The target is a DUF2019 domain-containing protein from Hyphomicrobiales, possibly a single domain of it. Its site is mostly helical, with hydrophobic patches, charged side chains and a loop near the C-terminus.

Target sequence: MKRAKLENMSVDQLVGRYAEVGVALEKAELMGEIGRVNRLFGQIIALERELRARGCDARLALFALYDHPSPQVRLNAAKATLGVASDAAKRVIQDIYDTESGPQALDGGMTLRFLENGVFKPD

Starting minibinder, 78 residues: SFIDEVAEILKNYPEKEARKRIEKAAKKYSISEKFAKIALTMNGAFNRHAIYFKDEGEGIAKMAEIFKDMLKEYAALD

Backbone model:
């Protein structure tokens, strides 16, 4: 399976791809496709690392995804921006925890607890 | 108990092996299908969160304790 070279993509292309992978991840989770979930999450991590390497402004481009229809996309974007926009990201995660009934709400709840206890230290 | 066993499994095994062990424990303790699914969802989320750490054993153990507390909360809702 060929993948686009991330270093050659614009920030807008990276954010667009991040959203596409997040939607696919949500569907794979719903369908119980564990192998696909793990592969897609690997792509999420790679995209996040590329955006981090480009600096704070590139990471903050993920703000455009805070109101995405997919709770998985919103959760991914919020978690990726906790180190640069703590309050805004926490509000997104809290809303997912409060309003969603799927695995994204459980993941959001765990994330908030990890932050409270100092287990997760976003930078 | 099932919750205690899940917490130990999450600490000690990679995702695929942990899944098998949680499924086996759910049968051993006659855990409802719904509650077993919650535990399996937590296994996935646990492993995804572990990627964001510096891979410290102390952090992994603390995560497992938080997941144990969350499982207790879900059990109490029924």
């Amino acid at each position: 399976m060929k993948r686009a070279k991330l270093e050659n993509m614009s920030v807008d292309q990276l954010v667009g791809r991040y959203a596409e992978v997040g939607v696919a991840l949500e569907k794979a989770e719903l369908m119980g496709e564990i192998g696909r979930v793990n592969r897609l999450f690997g792509q999420i991590i790679a995209l996040e690392r590329e955006l981090r390497a480009r600096g704070c402004d590139a990471r903050l481009a993920l703000f455009a995804l805070y109101d995405h229809p997919s709770p998985q996309v919103r959760l991914n974007a919020a978690k990726a921006t906790l180190g640069v926009a703590s309050d805004a990201a926490k509000r997104v995660i809290q809303d997912i925890y409060d309003t969603e009934s799927g695995p994204q709400a459980l993941d959001g709840g765990m994330t908030l607890r990890f932050l409270e206890n100092g287990v997760f230290k976003p930078d | 108990s099932f919750i205690d066993e899940v917490a130990e499994i999450l600490k000690n095994y990679p995702e695929k092996e942990a899944r098998k062990r949680i499924e086996k424990a759910a049968k051993k303790y006659s855990i409802s299908e719904k509650f077993a699914k919650i535990a399996l969802t937590m296994n996935g989320a646990f492993n995804r969160h572990a990627i964001y750490f510096k891979d410290e054993g102390e952090g992994i153990a603390k995560m497992a304790e938080i997941f144990k507390d969350m499982l207790k909360e879900y059990a109490a809702l029924d």

The binder's third helix initially lies against target F41, L106, F114 and F120, and its fourth covers target M110 and R113. Its second helix reaches target I34 and N38. All structures and binding effects described here come from computation, and none is an experimental measurement. Each mutant is compared with the baseline, the best design up to that point.

With I66→L, in the binder's fourth helix, predicted binding is unchanged. Leucine keeps isoleucine's contacts with target R113, F114 and N117 and also reaches V119. Either isomer appears to cover this patch adequately, and I66 stays.

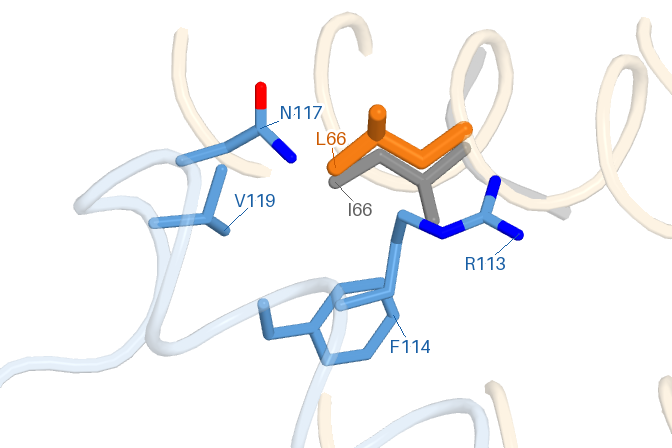
I66→L beside target R113, F114, N117 and V119, with the old side chain gray, the new one orange and target residues blue. Here and below, any dashes link polar atoms that lie close in one sampled model; the discussion ignores those that don't recur across predictions.

The loop mutation D55→Q greatly improves predicted binding. Aspartate has no lasting contact with the target, whereas glutamine hydrogen-bonds to the backbone of target V119. Its extra reach and neutral amide, which can donate a hydrogen bond, plausibly suit this hydrophobic loop better than a carboxylate. This mutant becomes the baseline.

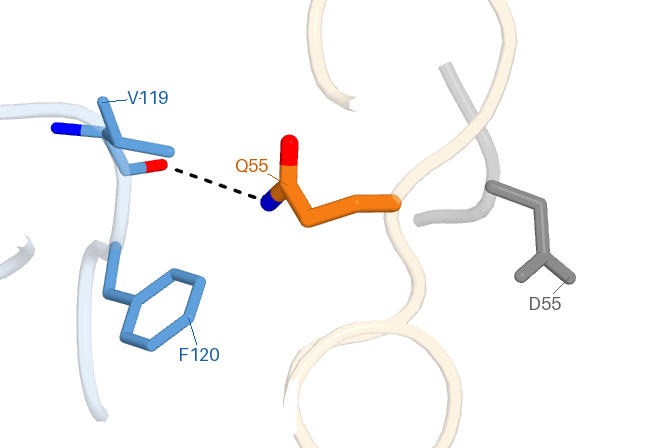
D55→Q with target V119 and F120.

M42→I, in the third helix, reduces predicted binding. Methionine lies against target L106 and M110, while isoleucine touches only L106. The shorter, β-branched side chain may fit the space or the helix less well, so M42 is retained.

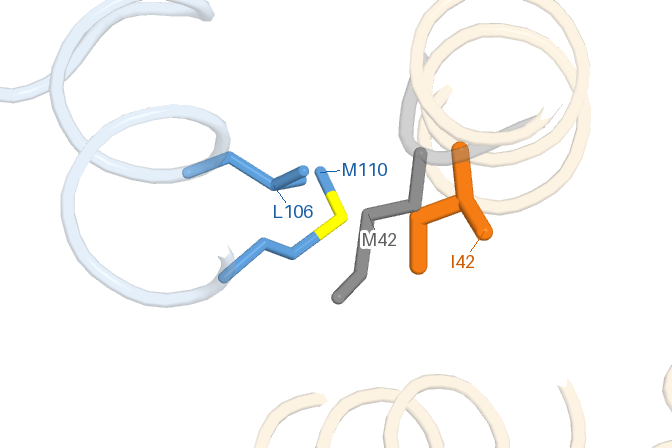
M42→I with target L106 and M110.

When Y52→R is made further along that helix, predicted binding is improved. Tyrosine hydrogen-bonds to target E48 and the backbone of A80. Arginine instead forms a salt bridge with E48, keeps the packing against target F41 and K79, and adds I45. Pairing with the acid seems to outweigh the nearby positive charge of K79. R52 joins Q55 in the baseline.

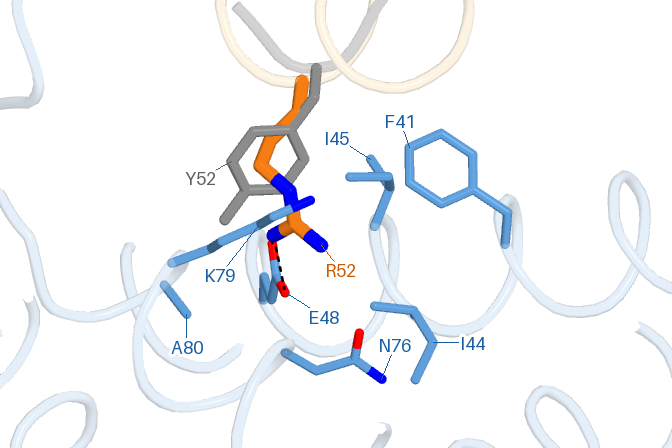
Y52→R among target F41, I45, E48, K79 and A80.

Back in the loop, Q55→R reduces predicted binding. Glutamine bonds to the target V119 backbone and rests against F120, but arginine holds neither contact. Although it can also donate hydrogen bonds, its length or charge probably suits this spot poorly. Q55 stays.

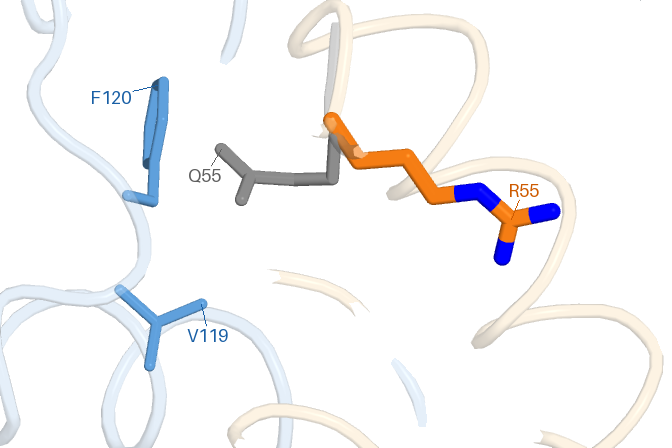
Q55→R with target V119 and F120.

H49→K, in the third helix, leaves predicted binding essentially unchanged. Both side chains sit against target D107, M110, T111, F114 and F120. Lysine adds a salt bridge to D107, but puts a positive charge beside target K79, to which histidine hydrogen-bonds. These effects may cancel, and the baseline keeps H49.

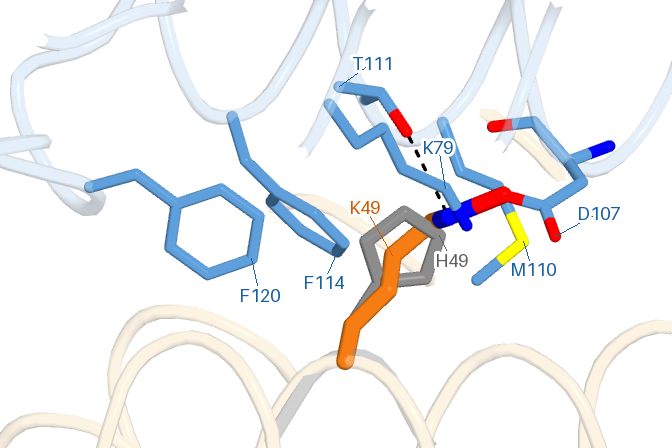
H49→K among target K79, D107, M110, T111, F114 and F120.

For the first-helix mutant I3→A, predicted binding is improved. Neither residue makes a persistent contact with the target. Elsewhere, binder F53 gains target K79, while binder M42 loses target L106 and M110, and binder F46 also loses M110. These shifts do not explain the gain, which may be an indirect effect on how the helices settle. A3 is carried forward.

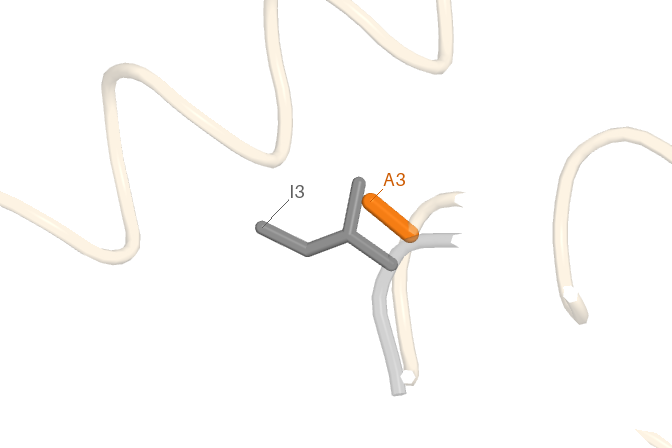
I3→A, with no target residue near enough to be drawn.

R48→S, in the third helix, reduces predicted binding. Serine still touches target F41 but cannot keep arginine's salt bridge with target E29, and the hydrogen bond from binder E15 to target N38 also disappears. The cost could lie in those bonds, or in serine's small size and weaker preference for helices. R48 is retained.

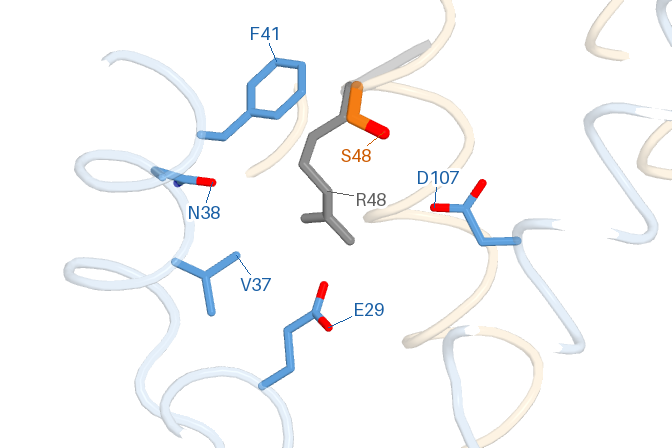
R48→S with target E29, V37, N38, F41 and D107.

One turn along, I51→Y makes no appreciable difference to predicted binding. Isoleucine rests on target F41, and tyrosine extends that contact to I45. There appears to be room for a ring but little benefit from one, so I51 stays.

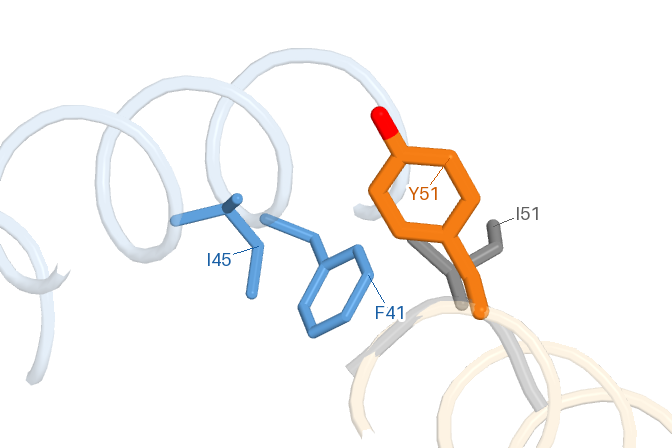
I51→Y with target F41 and I45.

With F53→L, also in the third helix, predicted binding is reduced. Phenylalanine spans target K79 and F120, whereas leucine reaches only F120. Neighbouring contacts rearrange too, with binder H49 losing target F120 and binder R52 losing target F41. The broad aromatic ring probably fills this space better, and F53 is kept.

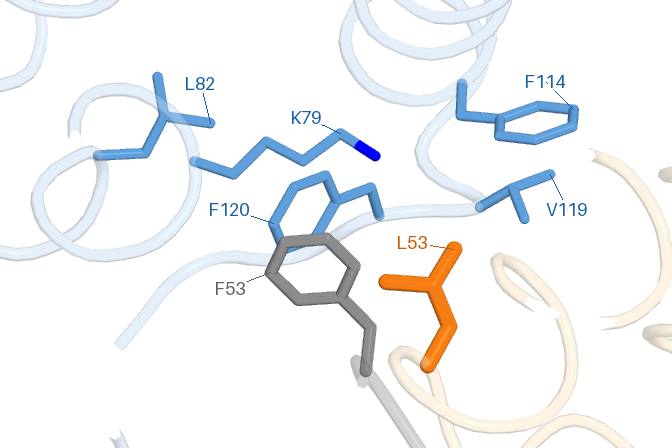
F53→L among target K79, L82, F114, V119 and F120.

The charge reversal R48→E leaves predicted binding about the same. Glutamate keeps the contact with target F41, loses the salt bridge, and sits near the like charges of target E29 and D107. The bond from binder E15 to target N38 is again absent. Since glutamate gives up the same bonds as serine without the penalty, side-chain length or helix preference is a likelier requirement than positive charge. R48 remains in the baseline.

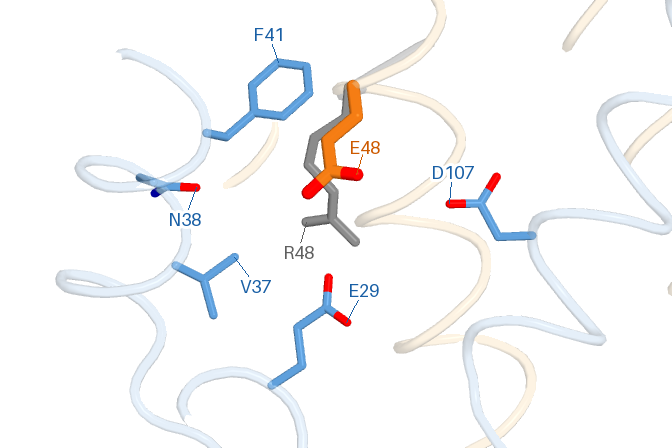
R48→E with target E29, V37, N38, F41 and D107.

In the loop mutant Q55→W, predicted binding is reduced. Glutamine only grazes target V119 and F120 in the current baseline, while tryptophan lies against F114 and F120, so the local contacts do not account for the result. Taken with aspartate and arginine, it suggests that the loop prefers a neutral, polar residue of moderate size. Q55 is retained.

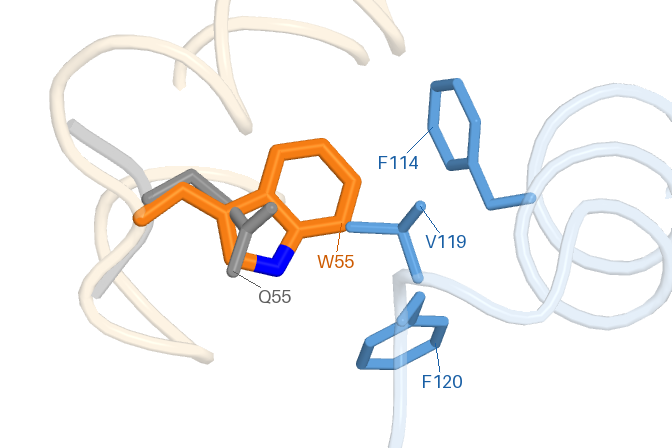
Q55→W with target F114, V119 and F120.

E15→Q, in the second helix, leaves predicted binding unchanged. Acid and amide both hydrogen-bond to target N38, so the charge seems dispensable. The baseline keeps E15.

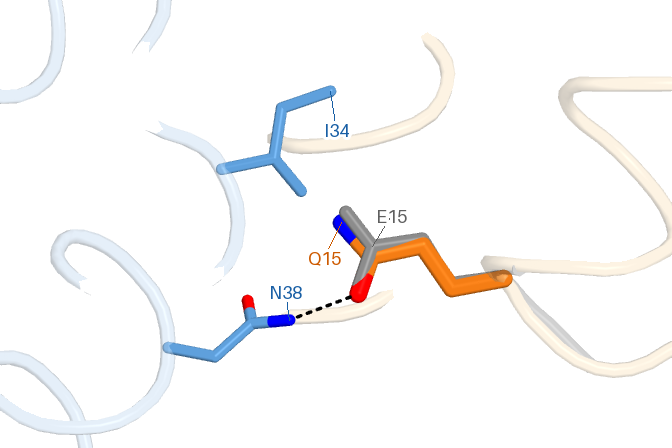
E15→Q with target I34 and N38.

After G59→S, in the fourth helix, predicted binding is much the same. Serine, like glycine, only brushes target V119, and its hydroxyl finds no partner on the target. The mutation is not carried forward.

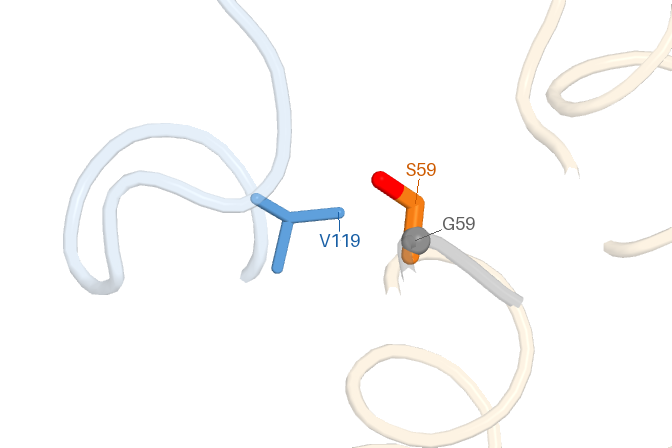
G59→S with target V119.

A45→R, in the third helix, has no clear effect on predicted binding. Alanine sits against target D107 and M110. Arginine forms salt bridges with target E29 and D107, hydrogen-bonds to Q72 and touches P103 and Q104, but binder I38 and T41 both lose target L106. That lost packing, along with the cost of stripping water from charged groups, may offset the new bonds. A45 stays.

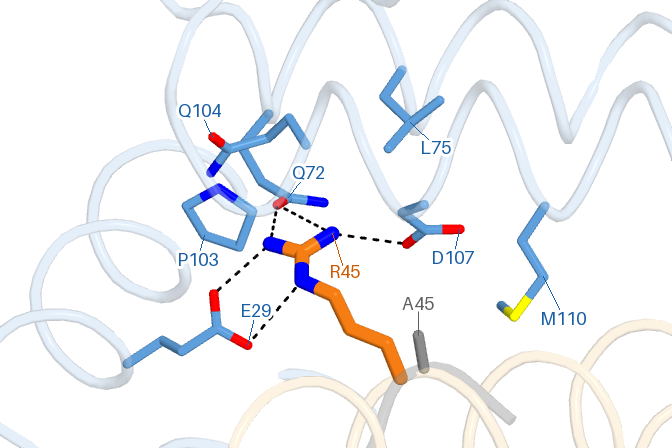
A45→R among target E29, Q72, P103, Q104, D107 and M110.

With M70→L, in the fourth helix, predicted binding is unchanged. Both residues lie against target M110 and R113, which suggests that either hydrophobic side chain serves. M70 is kept.

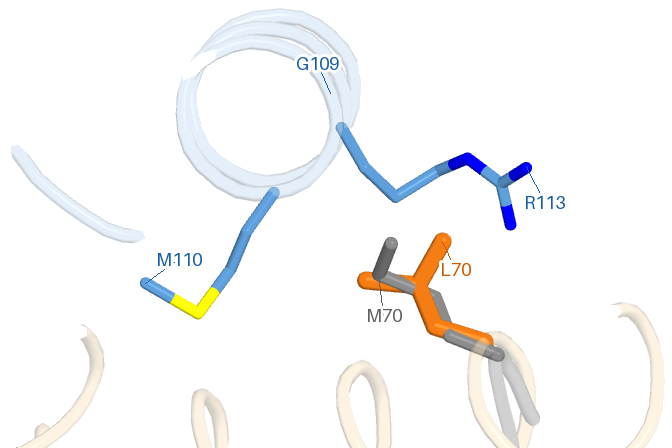
M70→L with target G109, M110 and R113.

The best design of the series carries I3→A, Y52→R and D55→Q. Its predicted binding is greatly improved over the start, and its interface is modelled with confidence.

Final sequence: SFADEVAEILKNYPEKEARKRIEKAAKKYSISEKFAKIALTMNGAFNRHAIRFKQEGEGIAKMAEIFKDMLKEYAALD

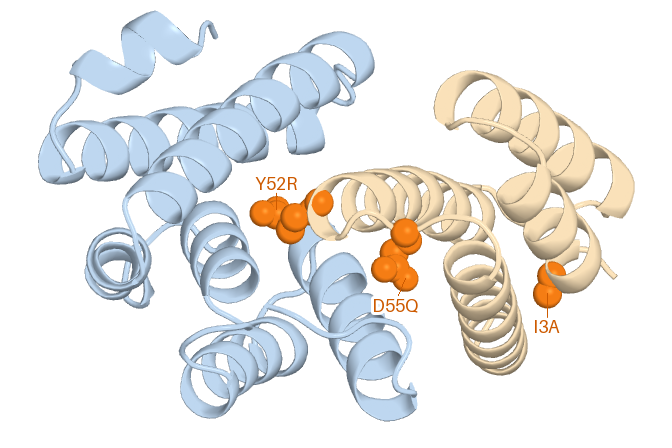
The whole final complex, with the target pale blue, the binder pale orange and the side chains that differ from the start as orange spheres.

Against this target, the predictions favor an interface carried by the binder's third and fourth helices. In the third, they prefer arginine at 52, lying across target F41 and I45 and pairing with target E48, and an aromatic ring at 53 against target K79 and F120. Binder position 48 appears to need a long side chain, of either charge, beside target F41. In the fourth helix, hydrophobic residues at 66 and 70 cover target M110, R113 and F114, with leucine acceptable at either. Glutamine is the preferred residue among those tried at loop position 55, although its contact is faint in the final model, and alanine is favored over isoleucine at position 3, away from the interface.

The predictions disfavor aspartate, arginine or tryptophan at binder position 55, serine at 48, leucine at 53 and isoleucine at 42. Extra salt bridges from 45 or 49 and a larger residue at 51 are tolerated but bring no predicted gain, so added contacts alone are a poor reason to keep a mutation.